Student: Which surface of the target does this antibody Fv cover?

Tutor: It covers a patch of strands and adjoining loops on the ATP synthase epsilon chain of a Candidatus Aminicenantes bacterium, where hydrophobic side chains lie among polar and charged ones. All the structures and binding changes we discuss are computed, not measured.

Student: Here is the target sequence: MRRTDRIHLRVIAPGRFVLDEEVDEVLLPGLDGQIGILPGHRPLILGLGRGELFYRRGEKQNHLSLAGGYATISPREVIVFTDGTEEKKPAAAGD

And here is the starting Fv: VH: EVQLLESGGGLVQPGGSLRLSCAASGFTPGIYWDSWVRQAPGKGLEWVSAIIDGSDVTYYADSVKGRFTISRDNSKNTLYLQMNSLRAEDTAVYYCAKDYLADIGDTFWGQGTLVTVSS VL: DIVMTQSPDSLAVSLGERATINCKSSQSLYSSSLGKNYLAWYQQKPGQPPKLLIYWASTRASGVPDRFSGSGSGTDFTLTISSLQAEDVAVYYCQQYVNFPTTFGQGTKVEIK

The predicted pose of the binder on its target:
């Protein structure tokens, strides 16, 4: 197993598992301001506001609306516990 | 080499429209904050709009909501500002800026493009 | 919106003397999670775009001379130029970047006396 320079990102809402991905970086809507997380970030517990979580793997980037909550951050892992989320929808093709 | 090049400024009558462009090159992958910041002649900096690079998440200053639209063309690595219903108070130099949100110390600005709204 | 207020509006300082610019925010910019303040200082020389000088309230951006320093926390911040040089004639702006919309102070013009 290769030593990873990635983050295991999980997002959990009440009663469901929303997201589970390996990512290069995460941007979180912290209560005190935006917080960017790269691999190796020191451990912390972060209160989250209503806002957008962004995550990137390579050149692909996605985002997810959060209804607040908190996150636990460690060097290789970010776990988000949110009160709710808006699911990302695929782009509609010619309806 | 990292570059930001604005274009599309000019003279326009009140109520008119103009589209600004900002071509970006040389940036490494990341979650960037792409923004437009304007400066009226002899005045300070006023943030106008932002988009999180690689997303459709956009933000606007109250003074421009409903009139201006920020967008990107990822295939051309180009940021746009569509300005409609222009007013005299929109007269300014418009800068594009690109911030790496994980490390604000990587901040890049274009040279600006002048928009003049006058009869 | 977080209102950023600078003082003074303009400042005339003799070469080699200290220049001090203050910035006050209408809300705290401090993050207890990071132990940092979401405050930047920009320099804008005549005819040029703004240039980042200081971020996180006190960290100098790359290539910025040691005579520039930032301090403060919460709602009160200071940019200090310890020994003013001729090339430091510019307008200086503070900026908060807690969340959108980000906002700038009104600017402080620094001139040679």
């Amino acid at each position: 197993m290769r030593r990873t320079d990635r983050i295991h990102l999980r997002v959990i809402a009440p009663g469901r598992f929303v997201l589970d991905e390996e990512v290069d970086e995460v941007l979180l809507p912290g209560l005190d301001g935006q917080i960017g997380i790269l691999p190796g970030h020191r451990p912390l517990i972060l209160g989250l506001g209503r806002g957008e979580l962004f995550y990137r793997r390579g050149e692909k980037q996605n985002h997810l609306s959060l209804a607040g909550g908190y996150a636990t951050i460690s060097p290789r892992e970010v776990i988000v516990f949110t009160d709710g989320t808006e699911e990302k929808k695929p782009a509609a093709a010619g309806d | 080499e990292v570059q930001l090049l604005e274009s599309g400024g000019g003279l326009v009558q009140p109520g008119g429209s103009l589209r600004l462009s900002c071509a970006a090159s040389g940036f490494t992958p990341g979650i960037y904050w792409d923004s437009w910041v304007r400066q009226a002649p002899g005045k300070g900096l006023e943030w106008v709009s932002a988009i999180i690079d690689g997303s459709d998440v956009t933000y606007y200053a109250d003074s421009v909501k409903g009139r201006f639209t920020i967008s990107r063309d990822n295939s051309k690595n180009t940021l746009y500002l569509q300005m409609n219903s222009l007013r005299a108070e929109d007269t300014a130099v418009y800068y594009c800026a690109k911030d790496y949100l994980a490390d604000i110390g990587d901040t890049f600005w274009g040279q600006g493009t002048l928009v003049t709204v006058s009869s | 919106d977080i209102v950023m207020t600078q003082s003074p509006d303009s400042l005339a300082v003799s070469l080699g003397e200290r220049a001090t610019i203050n910035c006050k925010s209408s809300q705290s910019l401090y993050s207890s999670s990071l132990g940092k303040n979401y405050l930047a200082w920009y320099q804008q020389k005549p005819g040029q775009p703004p240039k980042l000088l200081i971020y996180w309230a006190s960290t100098r951006a790359s290539g910025v001379p040691d005579r520039f320093s930032g301090s403060g926390s919460g709602t009160d911040f200071t940019l200090t130029i310890s020994s003013l040089q001729a090339e430091d004639v510019a307008v200086y702006y503070c900026q908060q970047y807690v969340n959108f919309p980000t906002t700038f102070g009104q600017g402080t013009k620094v001139e040679i006396k």

How do we refer to the residues?

Tutor: Numbering runs sequentially along each chain, not by an antibody scheme. Binder residues are labelled heavy or light, and the rest belong to the target. Each design is made from the best one so far, the template, and compared with it.

Student: Might the heavy Asp56→Tyr/light Tyr38→Leu design be expected to bind the target more poorly?

Tutor: Yes, far poorer binding is expected. In the template, heavy Asp56 in CDR-H2 hydrogen-bonds to His63, while light Tyr38 in CDR-L1 lies against Gly33 and Gln34 and bonds to the Gln34 backbone. A leucine side chain cannot make that bond, but the design has no reliable pose, and neither substitution can be blamed alone.

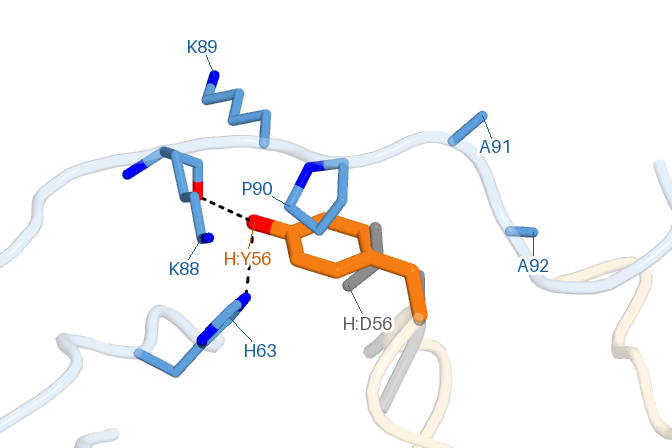
Heavy Asp56→Tyr is shown with the old side chain gray, the new one orange, and target residues including His63 and Lys88 blue. These views use one predicted model apiece and draw its polar contacts as dashes; the text goes by what most predictions agree on, which may be fewer bonds.

Student: In your opinion, does light Val98→Phe push affinity up or down?

Tutor: Down, and steeply, in the prediction. Light Val98 in CDR-L3 makes a backbone-to-backbone hydrogen bond with Gln34. A bulky ring may hinder so close an approach, though the new complex is too uncertain to confirm that.

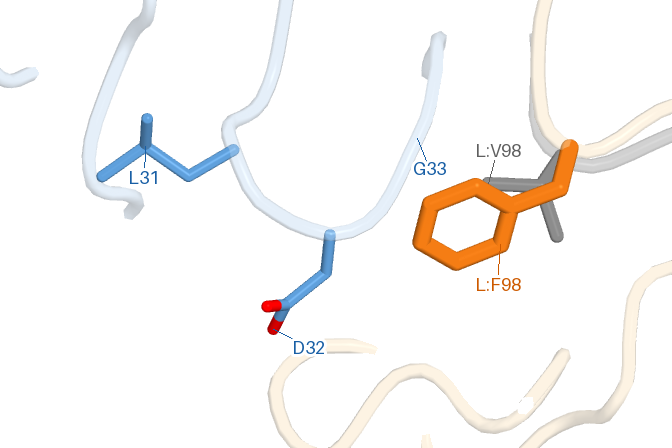
Light Val98→Phe is shown with target Leu31, Asp32 and Gly33.

Student: Does light Ser31→Pro retain, exceed or fall short of the template's binding?

Tutor: It is predicted to fall far short. Light Ser31 in CDR-L1 only grazes Asp32, so that contact explains little. Proline restricts the backbone and might reshape the loop, but there is no trustworthy pose to check.

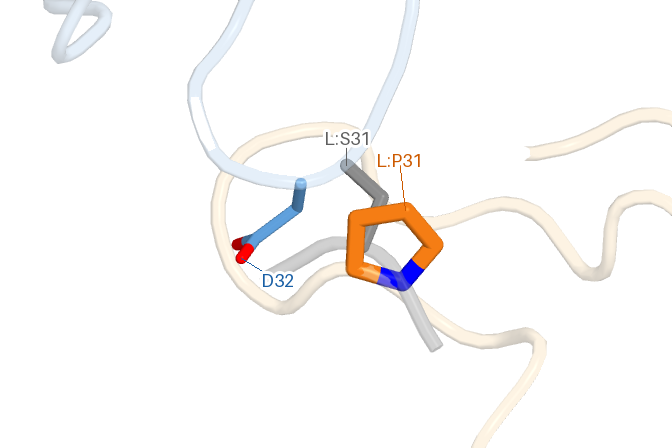
Light Ser31→Pro is shown with target Asp32.

Student: Should we expect weaker binding from heavy Asp53→Pro/heavy Tyr100→Leu?

Tutor: Yes, much weaker binding is expected. Heavy Asp53 in CDR-H2 has a backbone hydrogen bond with Gln61, and heavy Tyr100 in CDR-H3 both touches and hydrogen-bonds to Glu25. Proline could distort the first contact, and leucine lacks a hydroxyl for the second. The design cannot be placed with confidence, so both ideas remain inferences.

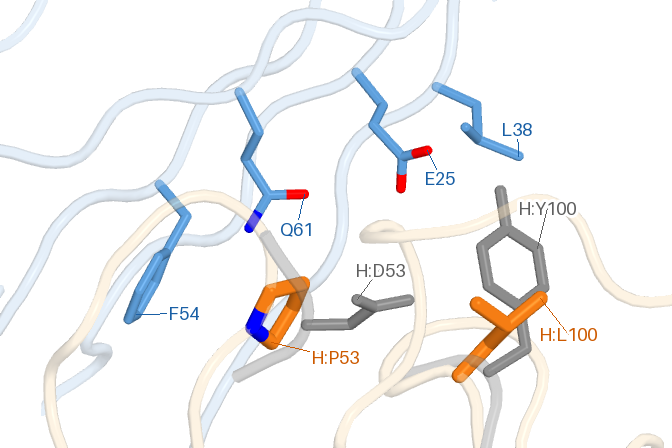
Heavy Asp53→Pro/heavy Tyr100→Leu is shown with target Glu25, Leu38, Phe54 and Gln61.

Student: Which way does light Phe100→Tyr move affinity?

Tutor: Up, by the prediction, and this design becomes the template. Either ring at this CDR-L3 position only brushes Gln34. Elsewhere, heavy Trp33 gains a hydrogen bond to Gln34, and heavy Ile31 gains contact with Val26. The added hydroxyl makes no bond to the target, so it may help indirectly, by adjusting how the loops sit.

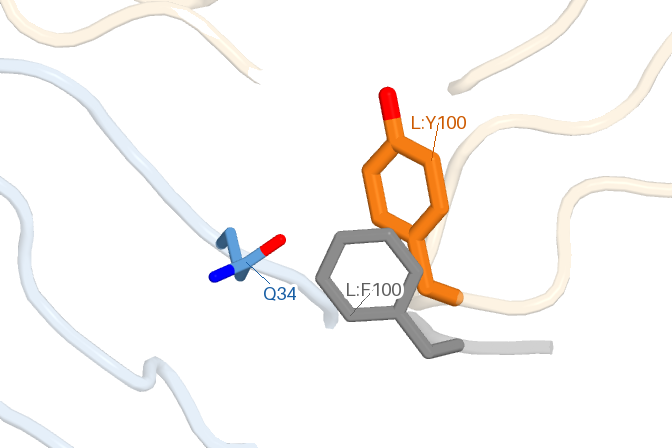
Light Phe100→Tyr is shown with target Gln34.

Student: Does light Tyr38→Ser match, beat or trail this new template?

Tutor: It trails badly in predicted binding. Light Tyr38 rests against Gly33 and Gln34 and, in this template, hydrogen-bonds to the backbone of both. Serine merely skims Asp32. Light Ser31 picks up a hydrogen bond to Asp32, but light Val98 loses its backbone bond with Gln34. Glycine leaves the target's main chain exposed, which probably suits a flat ring tipped with a hydroxyl.

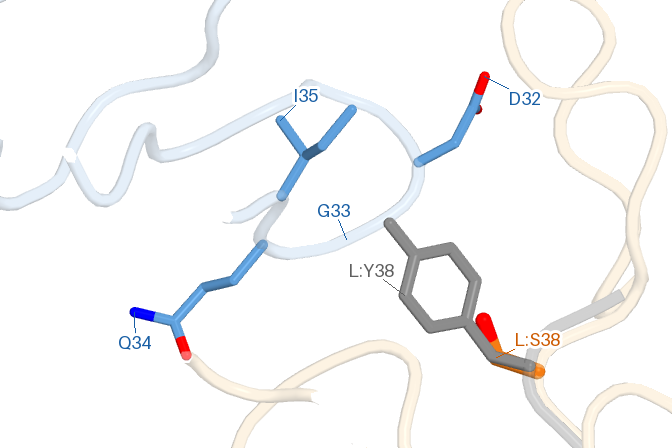
Light Tyr38→Ser is shown with target Asp32, Gly33, Gln34 and Ile35.

Student: Might heavy Ile31→Val bind more poorly?

Tutor: Yes, poorer binding is expected. Heavy Ile31 in CDR-H1 nestles among Glu25, Val26, Leu27, Phe54, Tyr55, Arg56 and Gln61. Valine keeps the backbone hydrogen bond with Glu25 but no longer reaches Val26, Phe54, Tyr55 or Arg56. Isoleucine's extra carbon seems to fill the space across these strands.

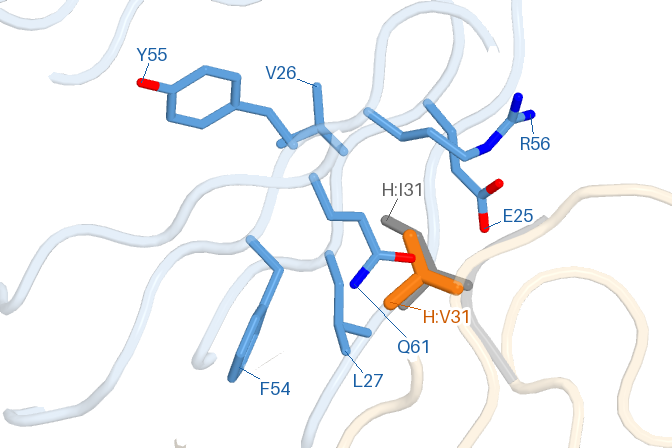
Heavy Ile31→Val is shown with target Glu25, Val26, Leu27, Phe54, Tyr55, Arg56 and Gln61.

Student: Would you say light Ser32→Val/light Tyr38→Ser raises or lowers affinity?

Tutor: It lowers the computed affinity greatly. Valine at light 32 in CDR-L1 preserves the backbone hydrogen bond with Asp32, but serine at light 38 makes no lasting contact, and light Val98 again loses its bond with Gln34. New contacts from heavy Val57 to Glu52 and light Ser31 to Asp32 do not compensate. Since light Tyr38→Ser alone is so costly, it is the likely cause.

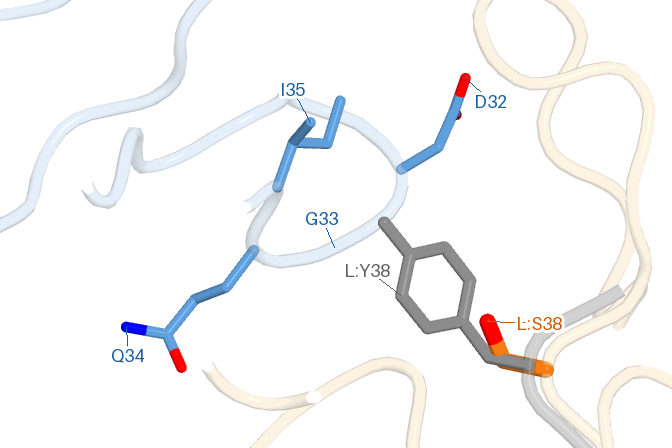
Light Tyr38→Ser is shown with target residues Asp32 through Ile35.

Student: Does light Ser33→Asn/light Tyr38→Thr retain, exceed or fall short of the template's binding?

Tutor: It should fall far short, the prediction says. Light Ser33 in CDR-L1 has a backbone hydrogen bond with Arg42, whose fate is unclear because no dependable pose emerges. Threonine, like serine, is probably too short to replace the tyrosine at Gly33 and Gln34, although the asparagine may also contribute.

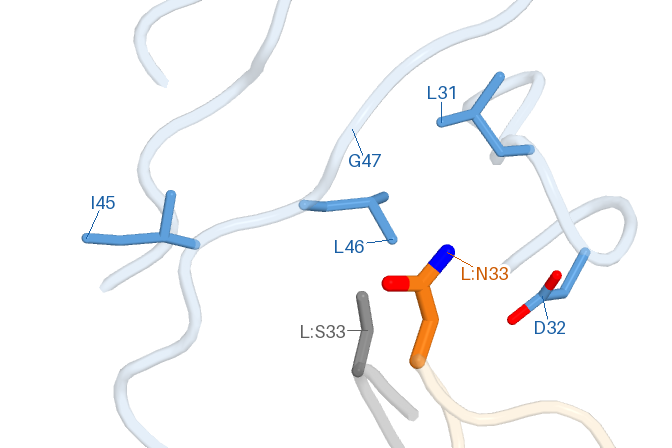
Light Ser33→Asn is shown with target Leu31, Asp32, Ile45, Leu46 and Gly47.

Student: Is heavy Ala102→Leu/light Ser31→Leu expected to bind less well?

Tutor: Yes, it is expected to bind far less well. In the template, heavy Ala102 in CDR-H3 sits against Gly36 and Leu38, and light Ser31 against Asp32. Either leucine might crowd a place that suits a small residue, but the modelled complex is too doubtful to say which.

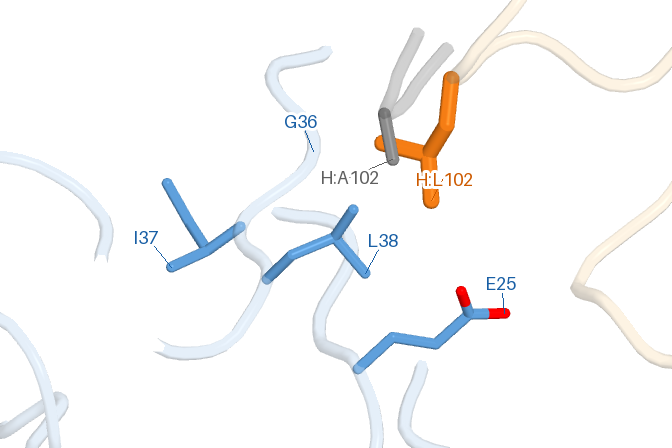
Heavy Ala102→Leu is shown with target Glu25, Gly36, Ile37 and Leu38.

Student: Does heavy Asp53→Ser/light Val98→Lys push affinity up or down?

Tutor: Down, as modelled. Serine at heavy 53 keeps the backbone bond with Gln61. Lysine at light 98 leans on Asp32 but gives up the backbone bond with Gln34, and the light Tyr38 ring shifts its contact from Gln34 to Asp32. Lysine beside aspartate looks attractive, yet the looser hold on Gln34 may matter more. Neither substitution is tested alone.

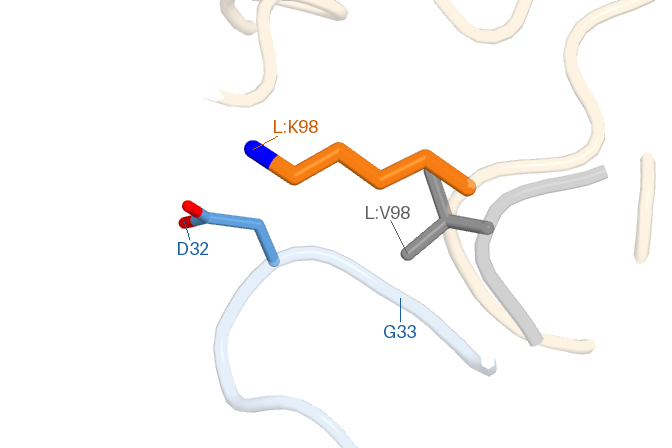
Light Val98→Lys is shown with target Asp32 and Gly33.

Student: Does heavy Ile52→Val/light Thr102→Tyr equal, exceed or fall below the template?

Tutor: It exceeds it in predicted binding and becomes the template. Valine at heavy 52 in CDR-H2 meets Phe54 as isoleucine does. Tyrosine at light 102 in CDR-L3 just reaches Gln34, whereas threonine has no stable contact. Heavy Val57 gains contact with Glu52, while light Ser32 loses its backbone bond with Asp32. These small shifts do not clearly explain the gain or show which substitution earns it.

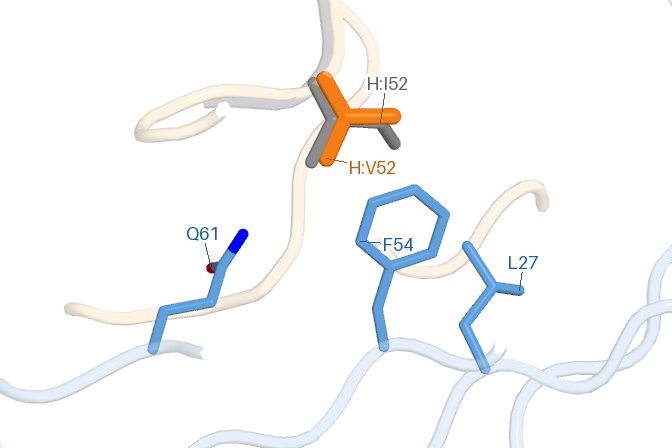
Heavy Ile52→Val is shown with target Leu27, Phe54 and Gln61.

Student: Might heavy Trp33→Phe be expected to bind more poorly?

Tutor: Yes, a large loss is expected. Heavy Trp33 in CDR-H1 presses against Gln34 and hydrogen-bonds to it. Phenylalanine is aromatic too, but it is smaller and lacks the indole NH donor. Either difference could matter, and there is no credible pose to distinguish them.

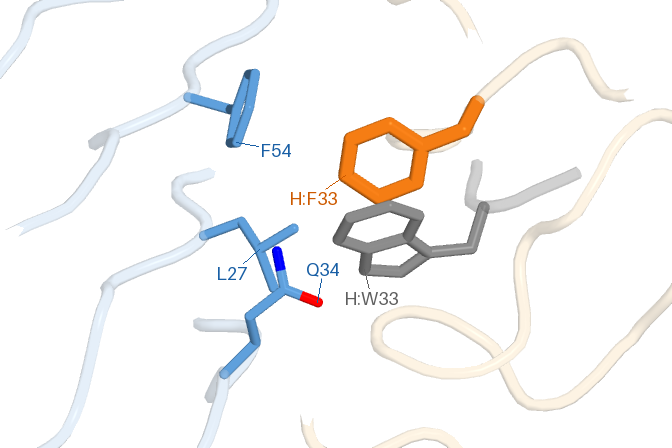
Heavy Trp33→Phe is shown with target Leu27, Gln34 and Phe54.

Student: In your view, does light Leu34→Ile send affinity up or down?

Tutor: Neither direction, it seems from the prediction, so the template keeps leucine. Light Leu34 in CDR-L1 lies against Ile35, while isoleucine lightly touches Ile35, Arg42 and Leu44. This partly hydrophobic spot appears to accept either shape.

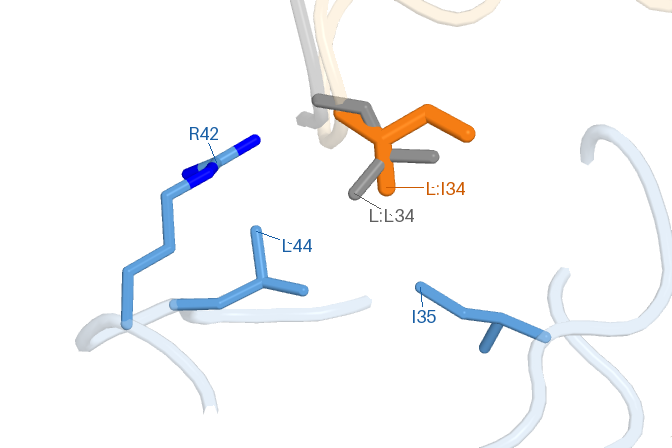
Light Leu34→Ile is shown with target Ile35, Arg42 and Leu44.

Student: Does heavy Ala102→Ile/heavy Thr107→Asn retain, exceed or fall short of the template's binding?

Tutor: Its computed binding falls far short. In this template heavy Ala102 touches Gln34, whereas isoleucine lies against Glu25, Leu27, Gly36 and Leu38. Neighbouring heavy Leu101 loses Glu25 and Gly36, and heavy Ile31 loses Val26, although light Tyr102 gains a hydrogen bond to Gln34. Heavy 107, also in CDR-H3, makes no persistent contact as either residue.

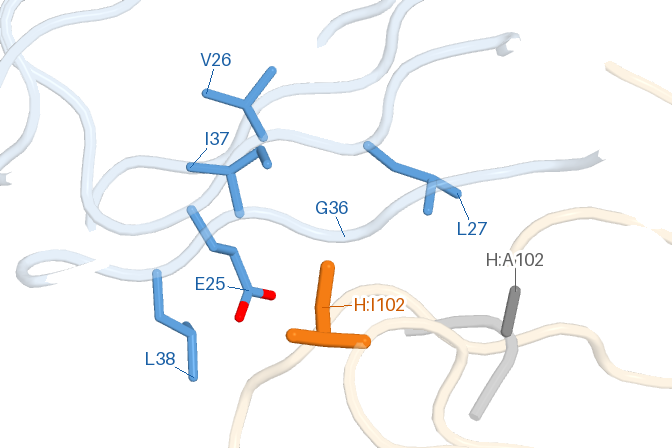
Heavy Ala102→Ile is shown with target Glu25, Leu27, Gly36 and Leu38, the template overlaid on the new pose.

Student: Would you expect poorer binding from heavy Ala102→Ile/light Val98→Lys?

Tutor: Yes, poorer binding is predicted. The isoleucine takes up the same contacts, and the lysine again trades the Gln34 backbone bond for contact with Asp32. Heavy Trp33 also lets go of Gln34. Heavy Pro29 now reaches Arg56 and heavy Leu101 reaches Leu27, but these gains apparently cannot offset the losses around Gln34.

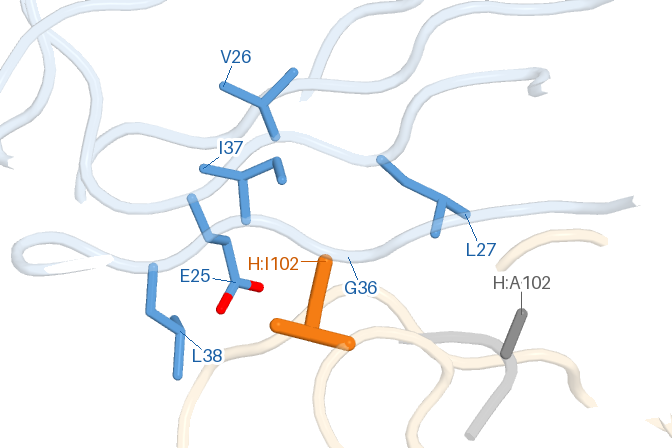
Heavy Ala102→Ile is shown in an overlay with target Glu25 through Leu27 and Gly36 through Leu38.

Student: Which way does heavy Ala102→Ile alone push affinity?

Tutor: Sharply down, in the prediction. Isoleucine again touches more of the target than alanine, and light Ser33 gains a backbone bond with Arg42, but heavy Leu101 loses Glu25 and Gly36, and heavy Ile31 loses Val26. This substitution is therefore enough for the loss, plausibly because a larger side chain displaces well-seated neighbours.

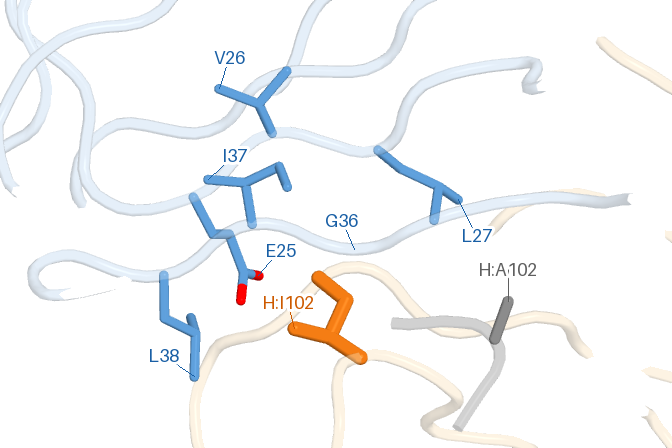
Heavy Ala102→Ile is shown in an overlay with target residues including Glu25, Val26 and Gly36.

Student: Does heavy Ala102→Ile/light Gly35→Gln match, surpass or fall short of the template?

Tutor: It is predicted to fall short. The isoleucine again swaps Gln34 for Glu25, Leu27, Gly36 and Leu38. Light Tyr102 gains a bond to Gln34, but packing is lost between heavy Trp33 and Gln34, heavy Leu101 and Glu25, and heavy Ile31 and Val26. The drop is smaller than with isoleucine alone, for no clear reason, since neither residue at light 35 in CDR-L1 holds a target contact.

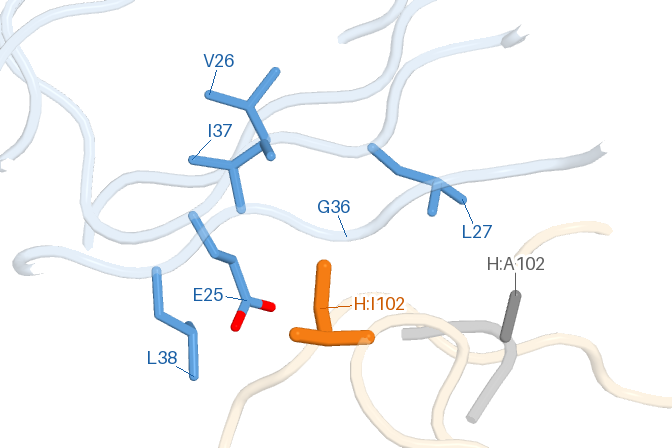
Heavy Ala102→Ile is shown in an overlay with target residues including Glu25, Leu27 and Leu38.

Student: Which design is best overall?

Tutor: The one carrying heavy Ile52→Val/light Phe100→Tyr/light Thr102→Tyr. It is predicted to bind far better than the start, with moderate confidence in its modelled interface.

Its sequence is: VH: EVQLLESGGGLVQPGGSLRLSCAASGFTPGIYWDSWVRQAPGKGLEWVSAIVDGSDVTYYADSVKGRFTISRDNSKNTLYLQMNSLRAEDTAVYYCAKDYLADIGDTFWGQGTLVTVSS VL: DIVMTQSPDSLAVSLGERATINCKSSQSLYSSSLGKNYLAWYQQKPGQPPKLLIYWASTRASGVPDRFSGSGSGTDFTLTISSLQAEDVAVYYCQQYVNYPYTFGQGTKVEIK

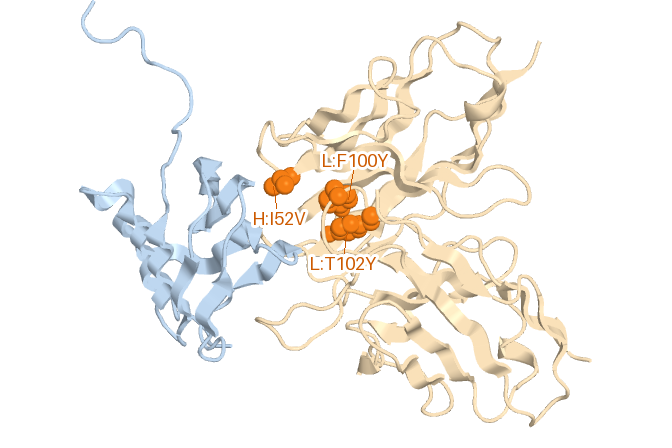
The whole final complex is shown with the target pale blue, the binder pale orange, and side chains that differ from the start as orange spheres.

Student: So what does this target want from a binder?

Tutor: The predictions favor surrounding Gln34, with tryptophan at heavy 33 and tyrosine at light 38 supplying both rings and hydrogen bonds, and valine at light 98 keeping the backbones paired. Tyrosine is favored nearby at light 100, as is tyrosine at light 102 together with valine at heavy 52.

Across the strands, they favor isoleucine at heavy 31, supported by hydrophobic contacts from heavy Val57 and heavy Leu101, while light 34 accepts leucine or isoleucine. Heavy Tyr100, heavy Asp53 and heavy Asp56 add hydrogen bonds to Glu25, Gln61 and His63, though their separate worth is untested.

They argue against shrinking heavy 31, heavy 33 or light 38, placing proline at light 31, and putting phenylalanine or probably lysine at light 98. They also favor keeping heavy 102 as small as alanine, because extra contacts there seem to come at its neighbours' expense.